Editing a minibinder against a Nocardia acyl carrier protein

The target was the acyl carrier protein of Nocardia cyriacigeorgica, or possibly one domain of it: MRVAQSAPVPAHGRLAGVPEAQRGEIVLDMVRAQAAAVLGHDSGEDIRPDQRFDEIGFDSLGGVEFRNRLSKTTGVQLPSTLLFDHPTPAAVAALVLAKLAPP

The starting design was a helical minibinder of 88 residues: MSITERFQRILDRNLERLRRARSLSSLYDVFEELYGLLKGISREERKEVEDRVIDEAMRRHPNDRKLLRVIIALIFLLHIALRRAEAQ

This is the structural model for those sequences.
Amino acid sequence: MRVAQSAPVPAHGRLAGVPEAQRGEIVLDMVRAQAAAVLGHDSGEDIRPDQRFDEIGFDSLGGVEFRNRLSKTTGVQLPSTLLFDHPTPAAVAALVLAKLAPP
Amino acid sequence: MSITERFQRILDRNLERLRRARSLSSLYDVFEELYGLLKGISREERKEVEDRVIDEAMRRHPNDRKLLRVIIALIFLLHIALRRAEAQ
């Protein structure tokens, strides 16, 4: 980790080498981007961190598609009923960040 | 036979009704049967069953979005109903 690799073969994941303090912002941006993708929006910039998913316009399948996309992107297993317990992008990002952290 | 397999069998038996449903109220007998199946297991087991059934439906019927919406909506309604029953 401490040894920097040269640029020719970056093999880093999206969070590799990112200080813990900045990982939350990256995860939140991933969550917003995946929610936007399910809705057919151009970007996640219009999806606020505290905006409830039931206000965003997900139907039942959209919520599951969001979970599938996010799970694939982050490598974290997420429940199909994710949005009932974690109803905002910030809440989902917090869950993902917690599951990525070592015990 | 596992709870997940029993859940899937109930869905399979009613598959054409699920495809043609215009509202969940027309599926009340299916809902009642599934509710009875899940009522007797723990919340942790229910979450696993819900996930496995949804994932299997997505795998079996990847292009049947109407069917998937109905199956997922039933599972979400079951989830809410069982959570509310536990809170009482």

The site on the target combined a nonpolar patch at Leu61 and Val64 with a second stretch running from Pro79 through Ser80 and Thr81 to Phe84. Around these lay Ser60 and the charged Asp59, Glu65, Arg67 and Asp85. The binder faced this surface with its third and fourth helices. All structures were computed, as was every judgement of whether an edit helped or harmed binding, and nothing was measured. Each step edited the best design so far and was compared with it.

The first step combined R9A, K47I, E50Y and H61Y. In the binder's third helix, Lys47 formed a salt bridge with the target's Asp85, and Glu50 grazed its Ser80 and Thr81. Arg9 in the first helix and His61 in a loop had no lasting target contact. The edits were predicted to stabilize the complex, and all were carried forward. Ile47 now lay against the target's Pro79 and Tyr50 against its Thr81, while the binder's His79 and Arg83 gained hydrogen bonds to Asp85 and the Phe84 backbone, respectively. Added nonpolar contact may have helped, though no single edit could be credited.

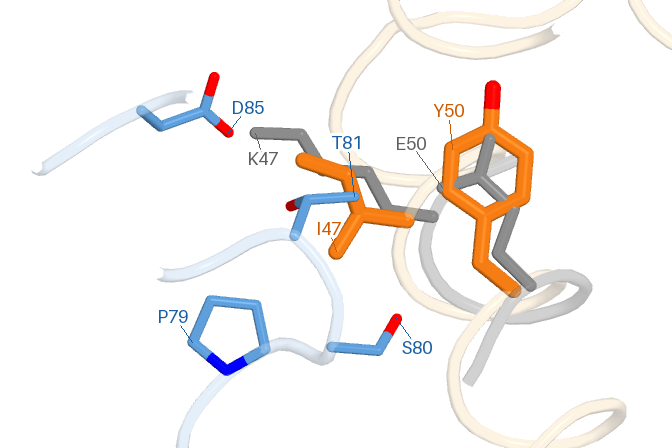
K47I and E50Y near the target's Pro79, Ser80, Thr81 and Asp85, with old side chains gray, new ones orange and target residues blue. Only one of the repeated predictions is pictured each time, with dashes for its possible hydrogen bonds; some don't hold up in repeat predictions, and the text doesn't count them.

The next step made Y50D, R65L and L68W. Tyr50 rested on the target's Thr81. In the fourth helix, Arg65 and Leu68 both covered the target's Leu61, and Arg65 also paired with its Glu65. One would expect this variant to bind far more weakly, and it was discarded. No reliable bound arrangement emerged, perhaps because a charge pair was removed while a bulky indole crowded Leu61.

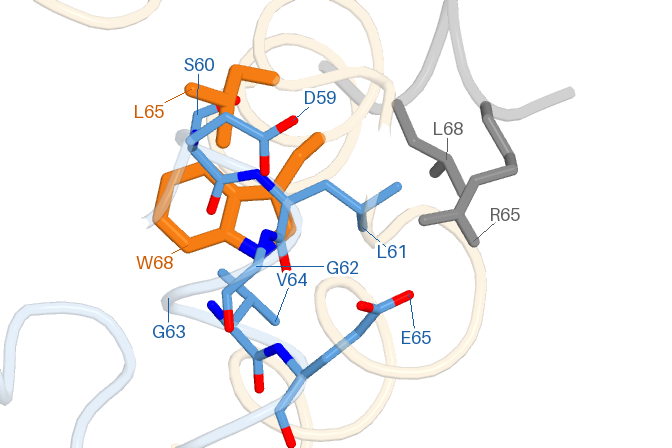
R65L and L68W, laid onto the earlier design's pose, near the target's Leu61, Val64 and Glu65.

D51E, F76H, I80S and R83Q followed. Asp51, in the third helix, paired with the target's Arg67, touched Pro79 and hydrogen-bonded to the side chain and backbone of Ser80. In the fourth helix, Phe76 touched the target's Ser60 and Phe84, Ile80 touched Phe84, and Arg83 held Asp85 and the Phe84 backbone. The variant was dropped, with much worse predicted binding. Glu51 lost the salt bridge and hydrogen bonds, and Gln83 only brushed its partners. His76 and Ser80 of the binder still reached Phe84, but probably made poorer, more polar neighbours for its ring.

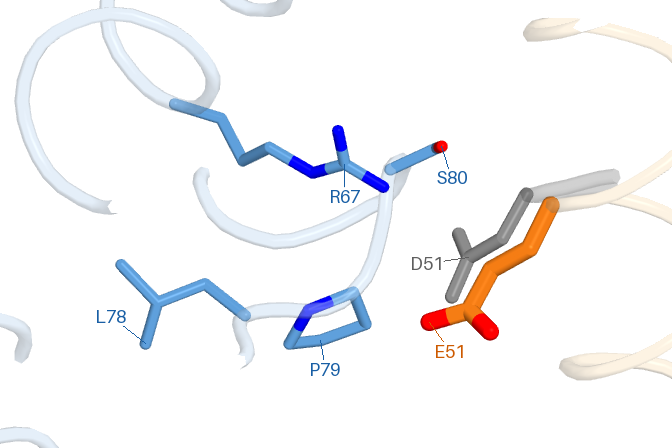
D51E beside the target's Arg67, Pro79 and Ser80.

R83Y alone then replaced the arginine that held the target's Asp85 and Phe84 backbone. Predicted binding was lower, and the edit was not kept. Tyr83 made no stable contact, suggesting that a neutral ring could not substitute for a flexible cation beside the aspartate.

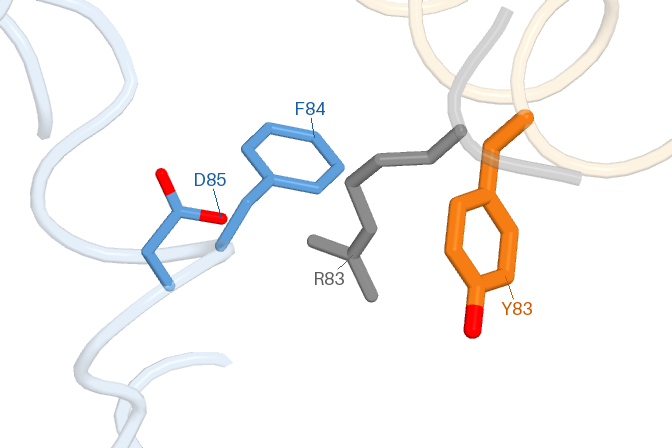
R83Y beside the target's Phe84 and Asp85.

L34Q changed a leucine in the binder's second helix that had no regular contact with the target. The edit was predicted to leave the binder better able to bind, and it was adopted. Gln34 also stayed clear of the target, and the binder's Ile47 loosened from Pro79. The contacts did not explain the gain.

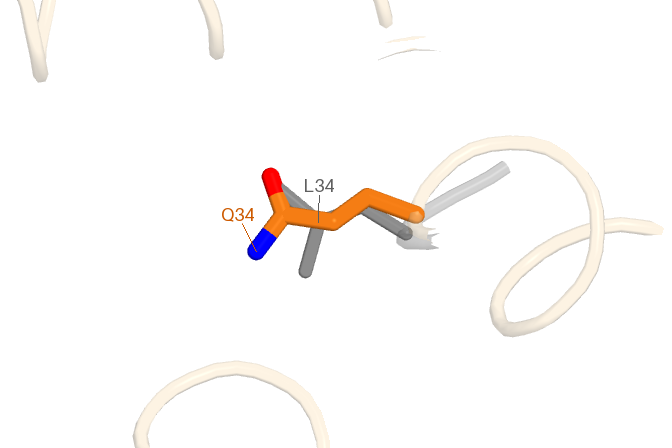
L34Q, with no target residue close enough to be drawn.

The sixth step joined I54L, R65L, I72V and F76W. The binder's Ile54 touched the target's Val64, Arg65 its Leu61 and Glu65, Ile72 its Ser60, Leu61 and Val64, and Phe76 its Ser60 and Phe84. The modelled complex was greatly destabilized, and the set was rejected. Leu54 kept its contact, but Leu65 lost the salt bridge, Val72 reached only Ser60, and Trp76 shifted to the target's Leu83 and Phe84. Thinner coverage of the nonpolar patch plausibly contributed.

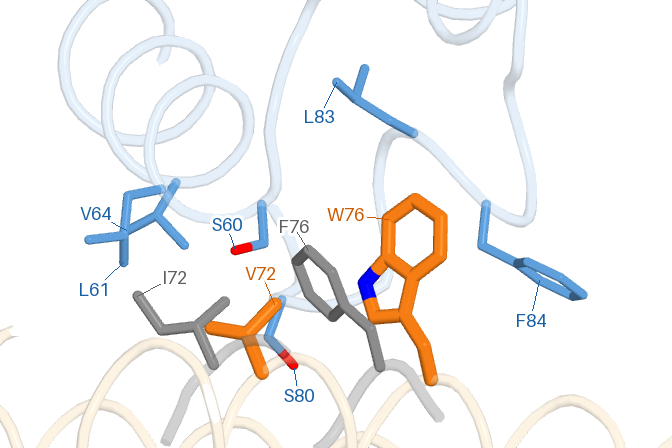
F76W and I72V near the target's Ser60, Leu61, Val64, Leu83 and Phe84.

D51Y replaced the aspartate linking the target's Arg67 and Ser80. The variant would be expected to bind much more weakly, and it was set aside. It could not be placed on the target with confidence. A large neutral ring presumably could neither fit this polar niche nor pair with the arginine.

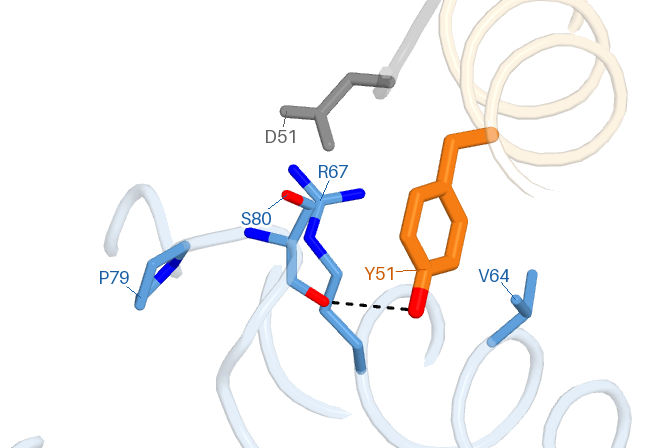
D51Y near the target's Val64, Arg67, Pro79 and Ser80.

F76Y added a hydroxyl to the binder ring lying between the target's Ser60 and Phe84. It was dropped, as computed binding was far worse. Tyr76 kept Ser60 but lost Phe84, suggesting that the longer, polar tip was poorly accommodated.

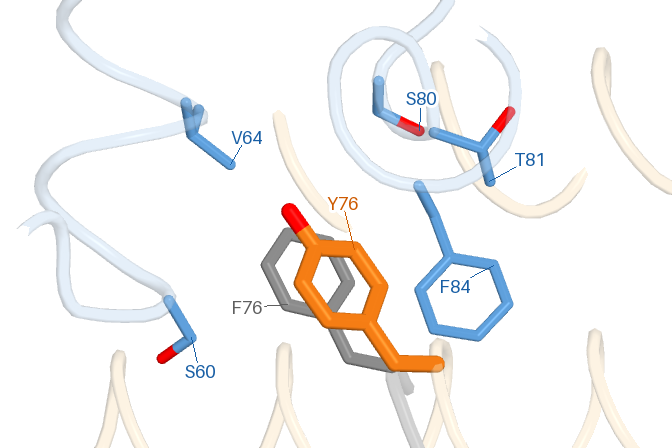
F76Y among the target's Ser60, Val64, Ser80, Thr81 and Phe84.

D51S returned to the aspartate that engaged the target's Arg67, Pro79 and Ser80. Predicted binding was much lower, so Asp51 stayed. Ser51 still hydrogen-bonded to the target's Ser80, but lost the Arg67 salt bridge and the Pro79 contact. Hydrogen bonding alone seemed insufficient, pointing to a need for a well-placed negative charge.

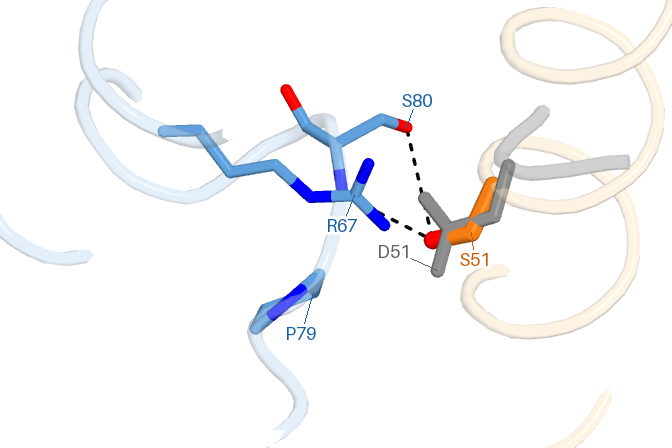
D51S beside the target's Arg67, Pro79 and Ser80.

D51S was next combined with D55E, M58E and A73L. In the third helix, Asp51 and Asp55 both paired with the target's Arg67, and Met58 covered its Val64. Ala73, in the fourth, skimmed the target's Ser60. The binder was predicted to be far less able to bind, and the edits were abandoned. No dependable pose was found. Since D51S had been damaging alone, the cost of the others remained unknown.

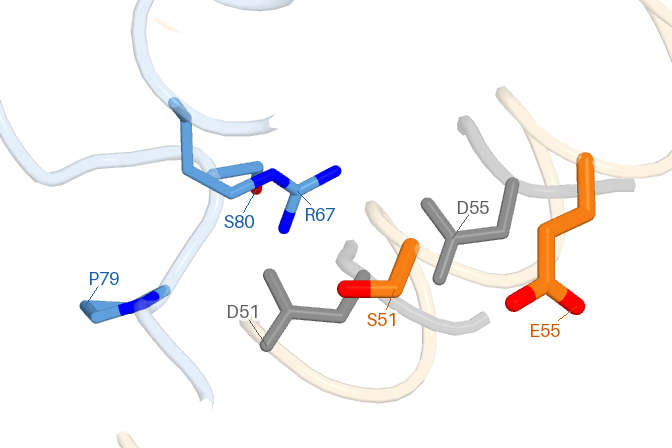
D51S and D55E, laid onto the earlier design's pose, near the target's Arg67, Pro79 and Ser80.

The eleventh step made Y28S, R52E and I80L. Tyr28 in the second helix and Arg52 in the third had no persistent target contact, whereas Ile80 touched the target's Phe84. The computed stability of the complex was about unchanged, and the best design so far stood. Leu80 preserved the contact, as befitted a similar aliphatic side chain, and the other two positions remained unengaged.

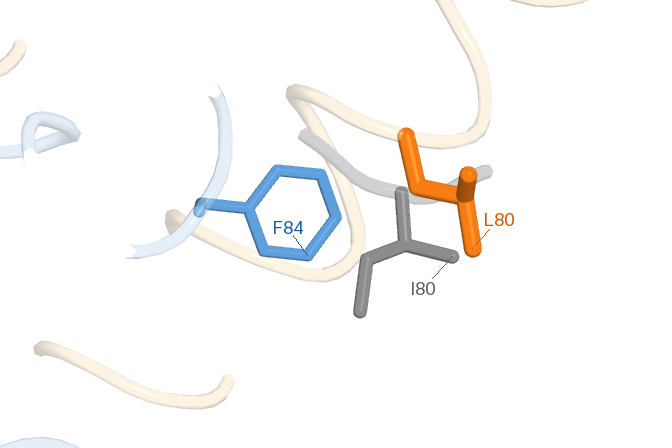
I80L beside the target's Phe84.

I54T, R69L, I72M and H79F came next. Ile54 and Ile72 covered the target's nonpolar patch. In the fourth helix, Arg69 paired with the target's Asp59, made a backbone hydrogen bond to Ser60 and touched Leu61, while His79 touched Thr81 and hydrogen-bonded to Asp85. Far weaker binding would be expected, and the variant was discarded. Thr54 still reached Val64, but Leu69 retained only Leu61, Met72 only Val64, and Phe79 met Thr81 and Phe84 instead of Asp85. Losing polar links at both ends of the site probably contributed.

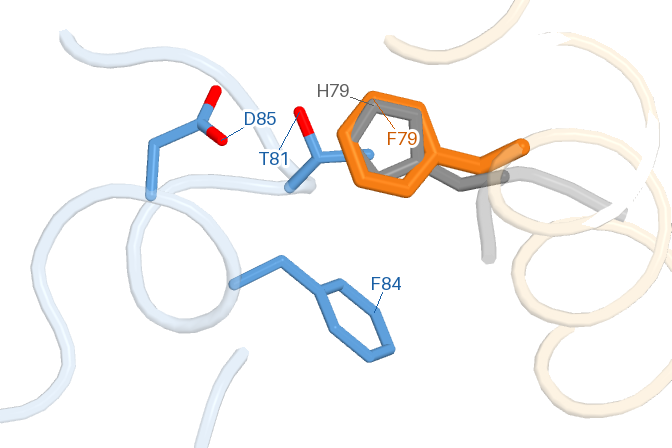
H79F near the target's Thr81, Phe84 and Asp85.

Another step made D55W, H79V and I80A. Asp55 paired with the target's Arg67, His79 engaged its Thr81 and Asp85, and Ile80 met its Phe84. This variant was dropped for much poorer predicted binding. Trp55 found no steady partner, Val79 and Ala80 touched only Phe84, and the binder's Met58 left Val64. The lost salt bridge and hydrogen bond were likely costs.

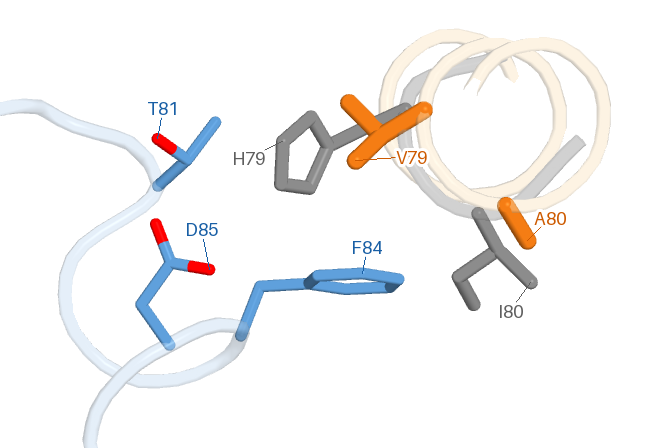
H79V and I80A near the target's Thr81, Phe84 and Asp85.

I47W, I54V and I72V were then tried together. Ile47 only skirted the target's Pro79, Thr81 and Asp85, while Ile54 met Val64 and Ile72 met Ser60, Leu61 and Val64. Modelled binding was far lower, and none was retained. Trp47 remained marginal, and both valines kept their predecessors' partners. The contacts explained little, although shorter side chains may have filled the interface less snugly.

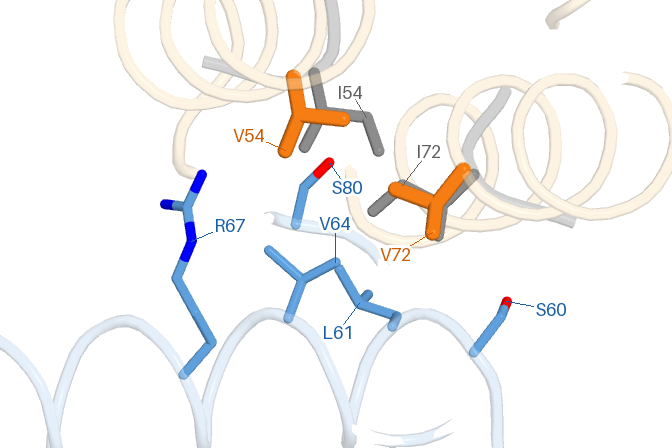
I72V and I54V near the target's Ser60, Leu61, Val64, Arg67 and Ser80.

I80L was also made alone, at the isoleucine facing the target's Phe84. The binder was predicted to be about as able to bind as before, and Ile80 was left in place. Leu80 again met Phe84. The binder's Arg83 lost its hydrogen bond to the Phe84 backbone, which therefore appeared dispensable.

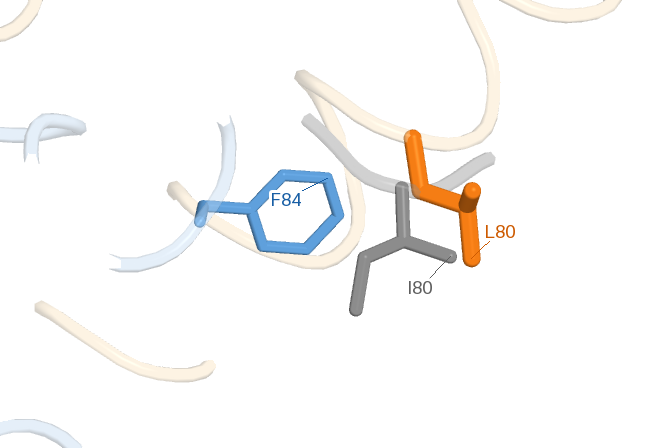
I80L, as a single edit, beside the target's Phe84.

The sixteenth step combined Y50H, H79A and I80Q. Tyr50 and His79 both touched the target's Thr81, His79 also bonded to Asp85, and Ile80 met Phe84. The complex was predicted to be strongly destabilized, and the set was rejected. Gln80 still reached Phe84, but His50 merely brushed the target's Ser80, Ala79 disengaged, and Asp51 lost its salt bridge to Arg67. Reduced coverage of Thr81 and the lost polar links could each have mattered.

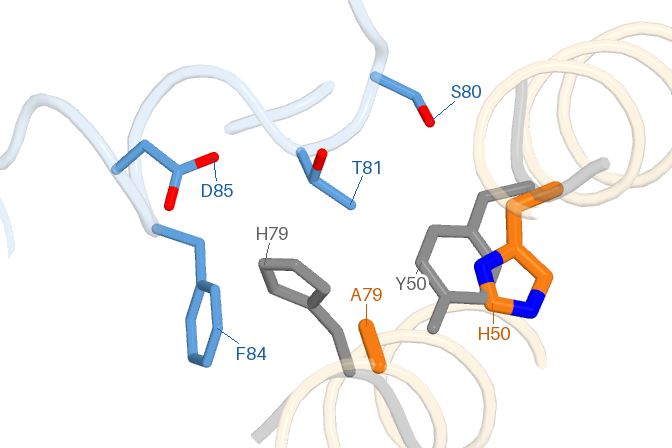
H79A and Y50H near the target's Ser80, Thr81, Phe84 and Asp85.

I47N, F76L and I80M followed. Ile47 lay at the fringe of the interface, Phe76 touched the target's Ser60 and Phe84, and Ile80 touched Phe84. One would expect this variant to bind more tightly, and it became the best design so far. Asn47 made no lasting contact, Leu76 met Thr81 and Phe84, and Met80 kept Phe84. The binder's Ile54, Met58 and His79 additionally reached the target's Ser80, Leu61 and Phe84, respectively. Flexible nonpolar side chains may have let the helices settle closer, though the edits were not separated.

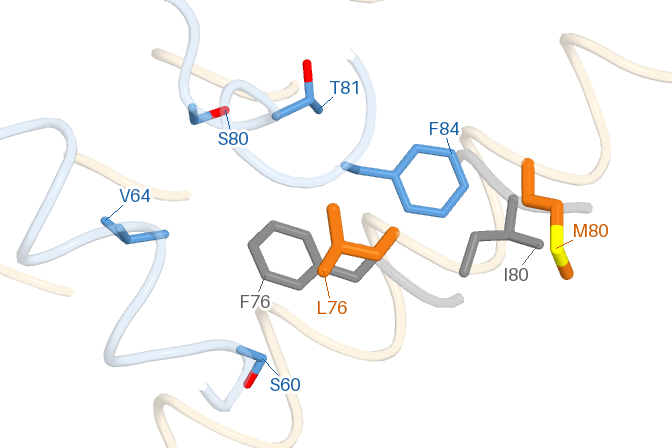
F76L and I80M near the target's Ser60, Val64, Ser80, Thr81 and Phe84.

V70N, A73G and E86D all lay in the fourth helix. Of the residues replaced, only Ala73 approached the target, lightly touching Ser60. There was no clear predicted gain or loss, and the edits were not adopted. Gly73 kept that faint contact and the others made none, consistent with peripheral roles.

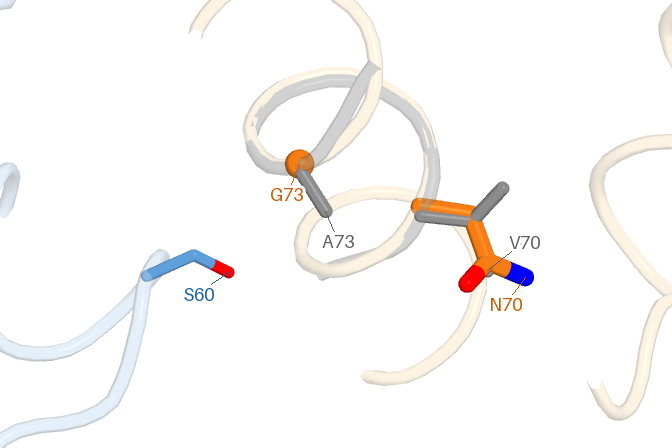
A73G and V70N near the target's Ser60.

The best design overall thus carried R9A, L34Q, K47N, E50Y, H61Y, F76L and I80M. Its sequence was: MSITERFQAILDRNLERLRRARSLSSLYDVFEEQYGLLKGISREERNEVYDRVIDEAMRRYPNDRKLLRVIIALILLLHMALRRAEAQ

It was predicted to bind far better than the starting design, through a confidently modelled interface that also included a salt bridge from the binder's Glu48 to the target's Arg2.

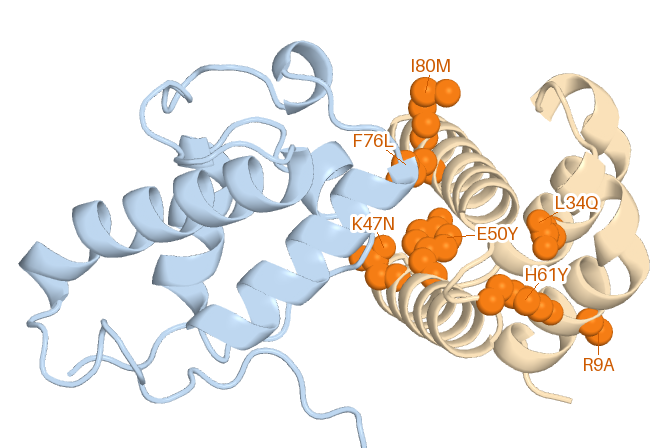
The whole final complex, with the target pale blue, the binder pale orange and side chains that differ from the start as orange spheres.

The predictions favored a nonpolar centre bordered by matched charges. Single edits supported Asp51 facing the target's Arg67 and Ser80, and Arg83 facing its Asp85. Evidence from combined edits, necessarily less specific, favored keeping the binder's Ile54, Met58, Leu68 and Ile72 over the target's Leu61 and Val64, together with Asp55 against Arg67, Arg65 against Glu65, Arg69 against Asp59, His79 against Asp85 and Tyr50 against Thr81. The target's Phe84 was best served by medium-sized nonpolar side chains at binder positions 76 and 80, with leucine and methionine the best pair found. The predictions argued against removing the charge at 51 or 83 and against tyrosine at 76, and, more tentatively, against shrinking the central isoleucines or placing polar side chains against Phe84.